Changes to a minibinder against an HD/PDEase domain-containing protein

Target, an HD/PDEase domain-containing protein: MTLDPETEQRIDEPVSAEAVRDTRLTPSEAIRGMQIKLPVRGNRKLRRVLERANGDPVLKAWWHVANVNAVVRMQINDHSWVHIQIVANIALKLLRQLTKHGVEPSLVRDYGMSDDDAEVVVVLSALMHCVGMSVHRRGHEDFSLFLSEPKMRELLDGIYDEPERTVVVSEVLQAITSHRSDGEPLALEAGILRVADALDMAKGRSRIPFERGSVSMHSLSAAAIDEVIIDDGADKPVRIEIVMNNSSGLFQVDGLLKAKLRGSGLEPYVEVIAHIDTENEKRLVPVYRLDA

Starting binder: MELPVSASLIEAVVRDAEGFAQYFKDKIESGEASDDDKYNMRVLKNFMKFAKEYYKDSDDEEAKKRVKHVLDMLKGLD

Co-folded model of the target and the binder:
Amino acid sequence: MTLDPETEQRIDEPVSAEAVRDTRLTPSEAIRGMQIKLPVRGNRKLRRVLERANGDPVLKAWWHVANVNAVVRMQINDHSWVHIQIVANIALKLLRQLTKHGVEPSLVRDYGMSDDDAEVVVVLSALMHCVGMSVHRRGHEDFSLFLSEPKMRELLDGIYDEPERTVVVSEVLQAITSHRSDGEPLALEAGILRVADALDMAKGRSRIPFERGSVSMHSLSAAAIDEVIIDDGADKPVRIEIVMNNSSGLFQVDGLLKAKLRGSGLEPYVEVIAHIDTENEKRLVPVYRLDA
Amino acid sequence: MELPVSASLIEAVVRDAEGFAQYFKDKIESGEASDDDKYNMRVLKNFMKFAKEYYKDSDDEEAKKRVKHVLDMLKGLD
């Protein structure tokens, strides 16, 4: 899967006067164009949830407020609906790759629900996971729980009856609370959110903070990733290919593996490869061990 | 955990490693290194140990010298 370059923000450049004006839209203006697009296919429940989310000015306002805190106030990477769009698509792609290869979602295994319901869980998780940034970055996972729980019950009304609605909400809340690097995902869907959130890293979108207007190790490594490709794996259901333009991308890939993939529960199903994309051969060489 | 890497990535890291190592050395010795700087220094050190094994039987004497030099620069910093 290739991330959409037209929605990408350039966070490694000095803030221009035009960029500042873009972030000073009225709230109504800021949310007017927000629309999350996903390949819902034949999943009617997912389609209905997505339609409601795209029609919900409260949810869109949370994404906008979170982005103001992140970009304008803290000068870190994008937390807007663009981030949400990317993470939701990655999470859905990961889940579908896993189910295509016979991996059973926890929702199916533990509750006898369907693959379609697991898709609702991972997509809602992506939509809600950073809404707490509208309150504050420190503790935002916990704030996301408070904001998202009643919102999700509203979005799912008439799509799920009890007790299934509460199961779906509970699985999303667990994914949100466990997606940080020291979290402990208890379900496949939670692990998917954690990894998907980390994979929004292409074209300078890396989550590793960097100093504005200076070349530091963090600034250099954040700019090093050109592309993240998700496809069928050779030995495992999913391959994540990280394509770099320079060697400092090593630090981003190490961070992904040690902070997010390790402990996610996805390790048996996901293989990662890393290379600098030169014009020719992609020879794989001996395995580098990530042990410190 | 294991990460397959391309030969071109190994070569690029080894080529750039002295600059990375000098940055970490300066930060650590001045007392200005962040936790992230210290973490990334250990990432570099671990990768250079892997690179040392990768080049062990290689005829590329310049790469071997670069790897040894960088490991010497990082010695005792962690």

All structures here are computed, and every verdict rests on a prediction, not on measured affinity.

The first mutant changes the binder at E2→A, L9→F and A12→G. E2 forms a salt bridge with target R289, L9 rests against target M244, A274 and I276, and A12 grazes the target. The modelled interaction gets weaker. No reliable binding pose emerges, so the cause is uncertain, though glycine tends to loosen a helix.

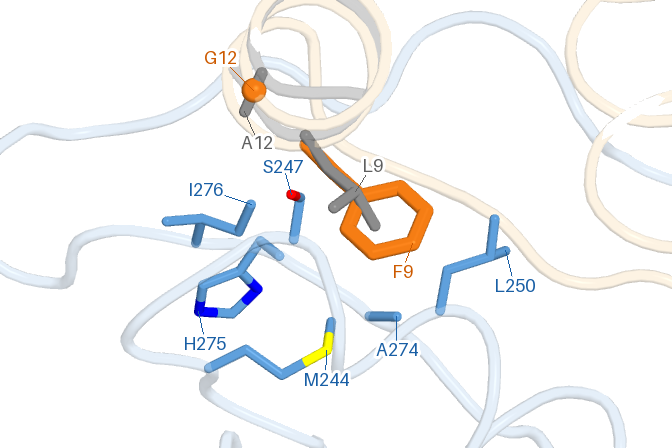
L9→F and A12→G near target M244, S247, A274 and I276, with old side chains gray, new ones orange and target residues blue. Each close-up shows one of several predicted models, with close polar atoms joined by dashes; the text goes by what most predictions agree on, which may be fewer bonds.

Next come A7→E, F20→Y and D36→N. F20 lies against target M217, S247, S248 and F251, while A7 and D36 only brush target V285 and H218. The modelled interaction is much weaker. The binder cannot be placed with confidence, and no single change can be blamed.

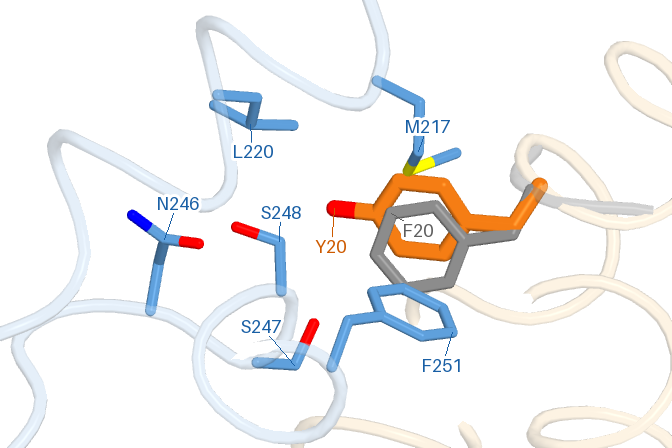
F20→Y, overlaid on the parent pose, near target M217, S247, S248 and F251.

E2→Q, D16→N and S34→K alter the salt bridge partner of target R289, the residue that hydrogen bonds to target S247, and a loop residue outside the interface. Predicted binding weakens greatly, with no dependable pose. Glutamine cannot form a salt bridge, and asparagine caps a helix or accepts hydrogen bonds less well than aspartate, but these are only possible causes.

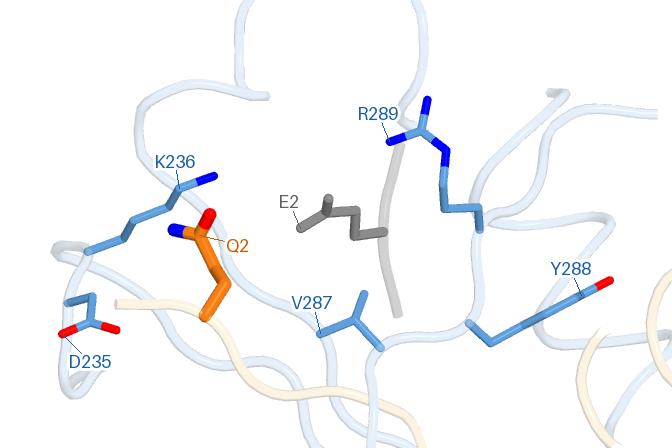
E2→Q, overlaid on the parent pose, near target V287, Y288 and R289.

Another mutant carries F20→L, Y39→P and F47→E. F20 contacts target M217 and F251, Y39 hydrogen bonds to target D254, and F47 sits against target L250 and Y288. The modelled interaction becomes far weaker, and the pose is unresolved. Three contacting rings disappear together, and a proline within the second helix and a charge facing nonpolar surface are both plausible liabilities.

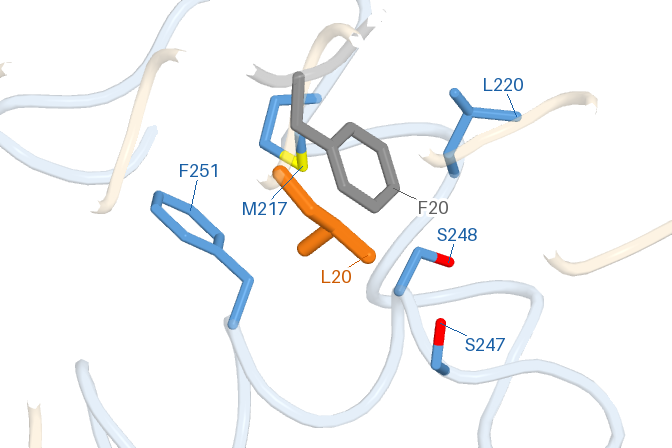
F20→L near target M217, S247, S248 and F251.

E2→D, A12→D and F20→L involve the salt bridge to target R289, a light touch on target S247 and I276, and the ring beside target F251. The result is a much weaker modelled interaction without a trustworthy pose. Leucine may cover too little of the surface at position 20, though it is never tested alone.

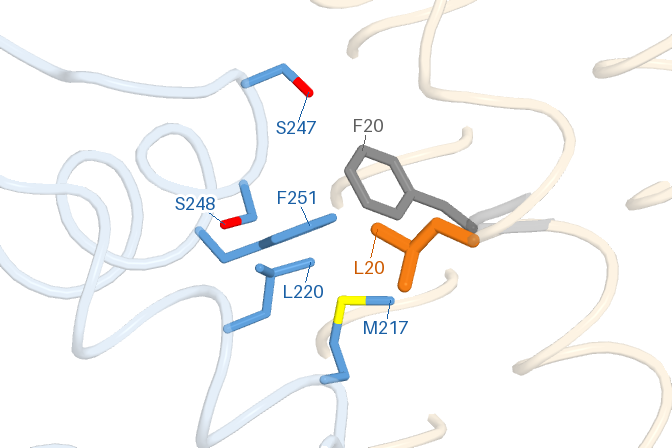
F20→L, overlaid on the parent pose, near target M217, S248 and F251.

The following changes are M1→E, D16→E and F24→Y. M1 nestles against target L257, L261, R262 and L290, D16 bonds to target S247, and F24 meets target M217 and F251. Predicted binding falls sharply, and the binder's placement is uncertain. Adding polar groups at two largely nonpolar contacts may be costly, as may lengthening the side chain at 16.

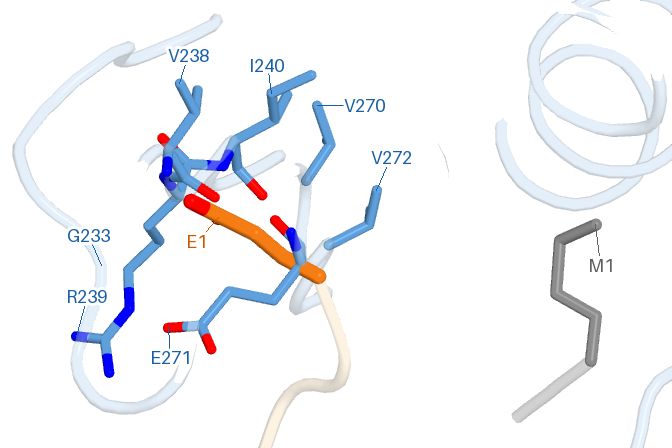
M1→E, overlaid on the parent pose, near target V238, I240, V270 and V272.

F20→Y is now combined with K65→E and V67→I. F20 lies among target M217, S247, S248 and F251, while the other two, in the third helix, make no lasting contact. The modelled interaction gets stronger, and this mutant becomes the parent sequence. Y20 keeps the ring's contacts and adds hydrogen bonds to target S247 and the backbone of S248. A hydroxyl suits this polar edge and probably helps, although the third-helix changes may contribute. The earlier loss with Y20 may therefore reflect its companions, A7→E and D36→N.

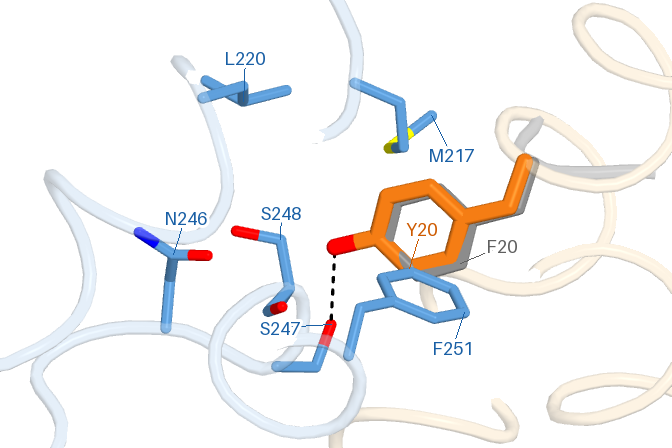
F20→Y near target M217, S247, S248 and F251.

L9→K, F47→L and F50→W are made on this parent. L9 touches target M244, A274 and I276, F47 touches target L250 and Y288, and F50 lies along target P286 to Y288. A large drop in the modelled interaction follows, with no convincing pose. Lysine probably fits poorly in the nonpolar site around position 9, and the resized neighbors may add to the loss.

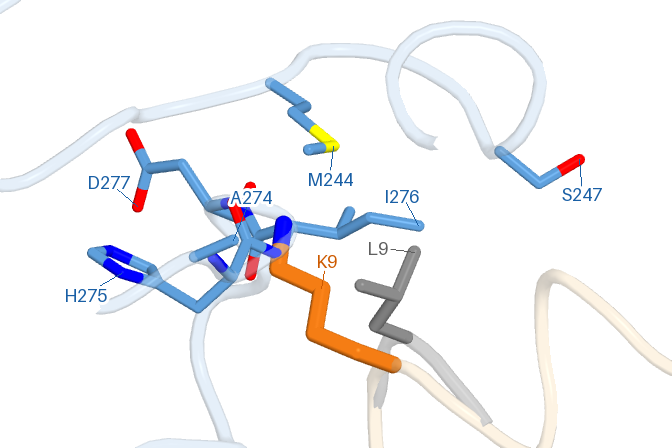
L9→K, overlaid on the parent pose, near target M244, A274 and I276.

The next mutant has E2→M, L3→F and N46→M. E2 pairs with target R289, L3 tucks against target V253, V272, I273, A274 and L290, and N46 skims target Y288. The modelled interaction is far weaker, and its geometry is unreliable. The salt bridge is no longer possible, and phenylalanine may be the wrong shape for the site of L3.

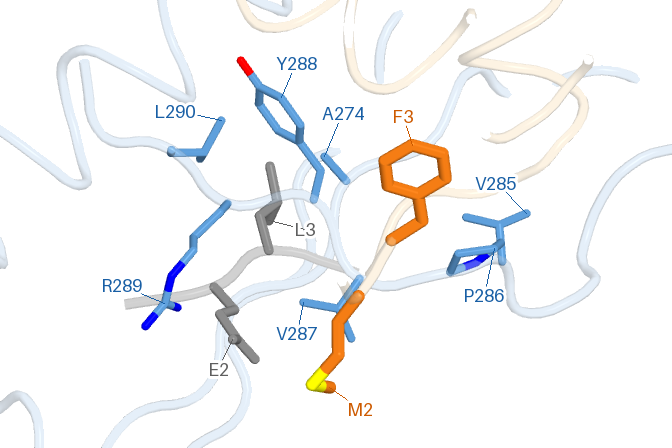
L3→F and E2→M, overlaid on the parent pose, near target A274, Y288, R289 and L290.

A7→E, E11→D and N40→D leave the binder more acidic. A7 lightly touches target E281, E11 has no persistent partner, and N40 rests on target F251. Here the modelled interaction weakens. E7 gains a hydrogen bond involving backbone with target E281, but also brings two negative charges together, and D40 holds a charge against the ring of target F251. Either mismatch could explain the decline.

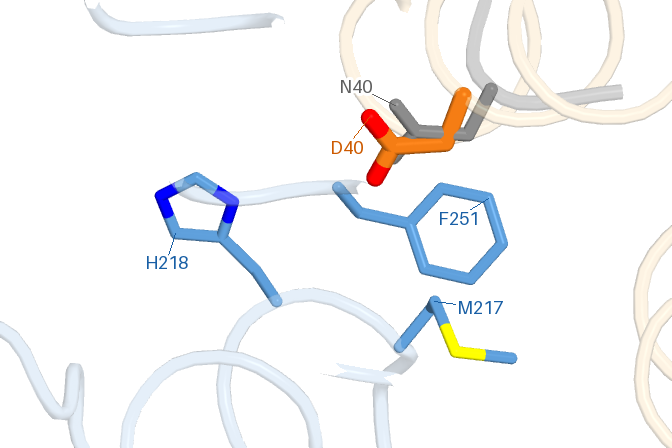
N40→D near target M217, H218 and F251.

In L9→I, Y23→V and D37→Y, the old L9 contacts target M244, A274 and I276, Y23 leans on target M217, and D37 just reaches that same methionine. Predicted binding is much weaker. I9 retains its contacts and adds target H275, but V23 loses M217, and Y37 only grazes target E211. Binder S6 and L44 also lose their packing against target H275 and F251. Valine is probably too short to stand in for the ring at 23.

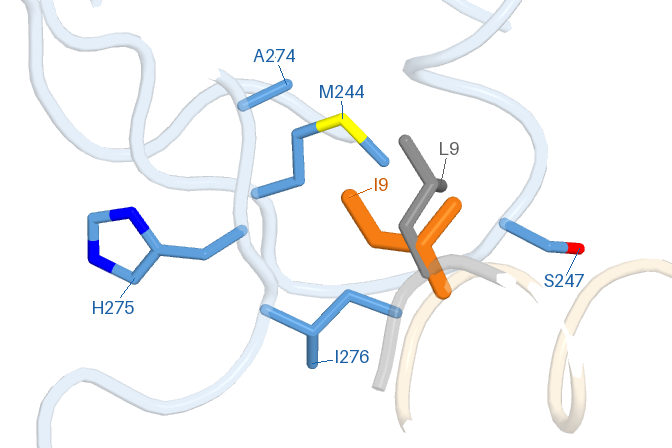
L9→I near target M244, A274, H275 and I276.

L3→I, F24→Y and F47→M are fairly conservative changes. L3 touches target V253, V272 to A274 and L290, F24 spans target M217 and F251, and F47 meets target L250 and Y288. The modelled interaction weakens greatly. I3 loses target V253, I273 and A274, and Y24 loses M217, while M47 keeps its partners and adds a backbone hydrogen bond to Y288. The thinner packing suggests that shape matters at 3 and 24, as well as hydrophobicity.

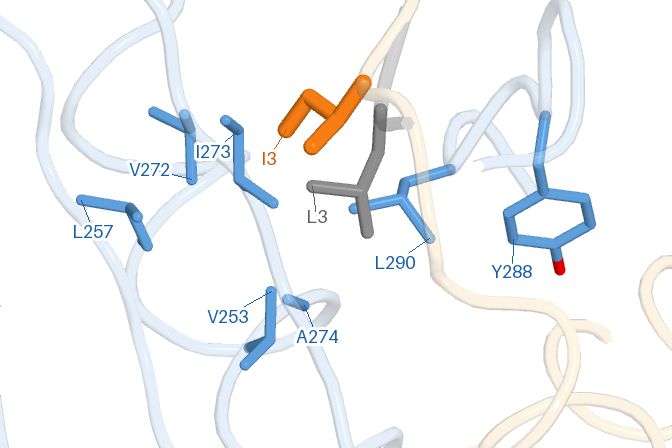
L3→I near target V253, V272, A274 and L290.

Then come P4→I, A7→P and M41→Q. P4 lies on target I273 with a backbone hydrogen bond to target A274, A7 brushes target E281, and M41 is clear of the interface. The modelled interaction becomes far stronger, and this is the new parent sequence. I4 keeps both contacts and adds a backbone hydrogen bond to target V272. Unlike proline, isoleucine has a backbone NH to donate and favors strands, so better strand pairing is the likely reason. P7 and Q41 make no stable contact, but could help indirectly.

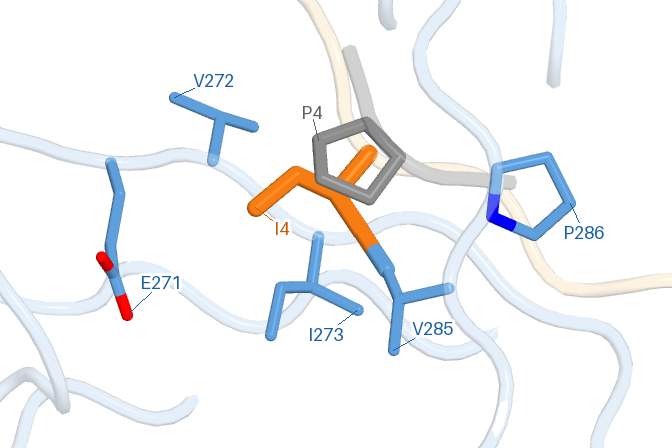
P4→I near target E271, V272 and I273.

S6→A, Y23→W and L44→Y follow. S6 bonds through its backbone to target A274 and touches target H275, Y23 contacts target M217, and L44 contacts target F251. This mutant has a much weaker modelled interaction. All three positions keep their partners, and a few contacts appear near the binder's N-terminus. However, binder V13 and V43 lose target L250, and F24 loses M217. The larger rings may prevent the helices from seating closely.

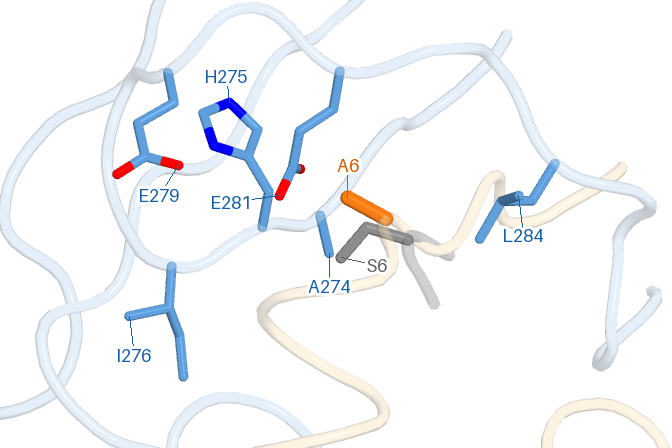
S6→A near target A274, H275 and E281.

Three lysines enter with L3→K, Y23→K and N40→K. L3 now sits against target V253, L257 and V272, Y23 against target M217, and N40 against target F251. Predicted binding drops steeply. The pose shifts, none of the lysines holds a contact, binder M1 leaves target L257 and L261, and I4 loses its bond to V272. These nonpolar surfaces probably cannot repay the cost of burying charges.

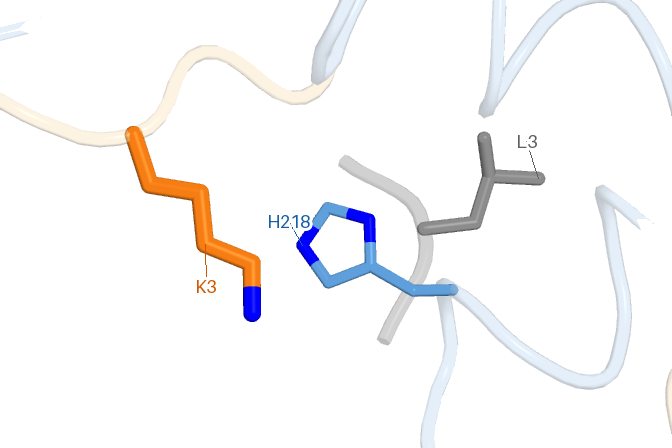
L3→K, with the parent binder overlaid on the mutant pose, near target H218.

S8→E, L9→W and F47→I alter a faint contact with target I276, the leucine beside target M244, A274 and I276, and the ring against target L250 and Y288. The modelled interaction gets far weaker. E8 remains peripheral and W9 reaches additional target residues, L250 and H275, but I47 loses Y288 and only skims L250. Binder V43 also loses L250, while E2 gains a backbone bond to target V272 but approaches the like-charged E271. Extra bulk at 9 and less at 47 probably unsettle the helix packing.

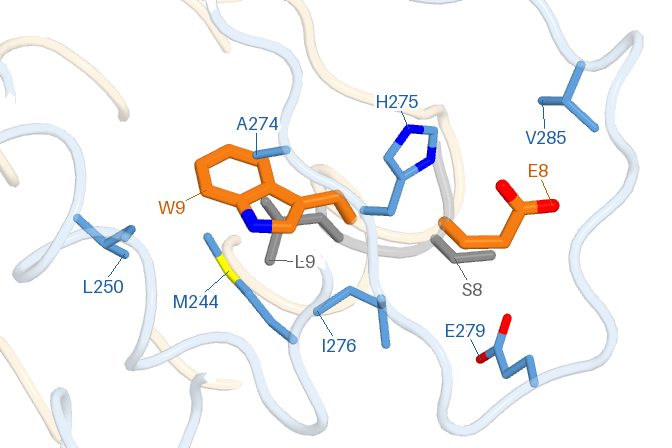
L9→W and S8→E near target M244, L250, A274 and I276.

The best design overall carries F20→Y, K65→E and V67→I together with P4→I, A7→P and M41→Q. Its modelled interaction is far stronger than that of the starting binder, and its interface is predicted with confidence.

Final binder: MELIVSPSLIEAVVRDAEGYAQYFKDKIESGEASDDDKYNQRVLKNFMKFAKEYYKDSDDEEAKERIKHVLDMLKGLD

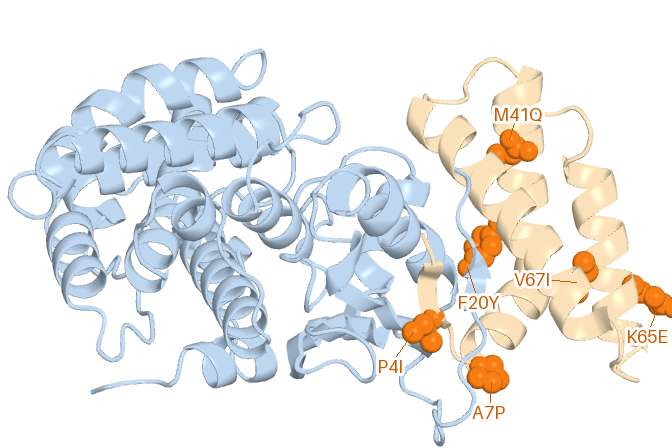
The final complex, with the target pale blue, the binder pale orange and side chains that differ from the start as orange spheres.

The predictions favor a binder that pairs a short strand with target V272 to A274 and covers the neighboring nonpolar surface with two helices. On the strand side, they favor methionine at 1 and leucine at 3 against target L257 and its neighbors, a strand-forming residue with a free backbone NH at 4, and a backbone bond from 6 to target A274. In the helices, L9 suits target M244 and I276, while V13, V43 and F47 cover target L250, with F47 and F50 meeting target Y288. Rings at 20, 23 and 24 gather around target M217, and Y20, F24, N40, V43 and L44 surround target F251. Hydrogen bonds run from D16 and Y20 to target S247, from Y39 to target D254, and from N46 to target D291.

The predictions disfavor charges against the nonpolar patches, an acid beside target E281, proline at 4, and resizing of the closely fitted side chains at 3, 9, 23 and 47. Since every mutant carries three changes, each of these single-position preferences remains an inference.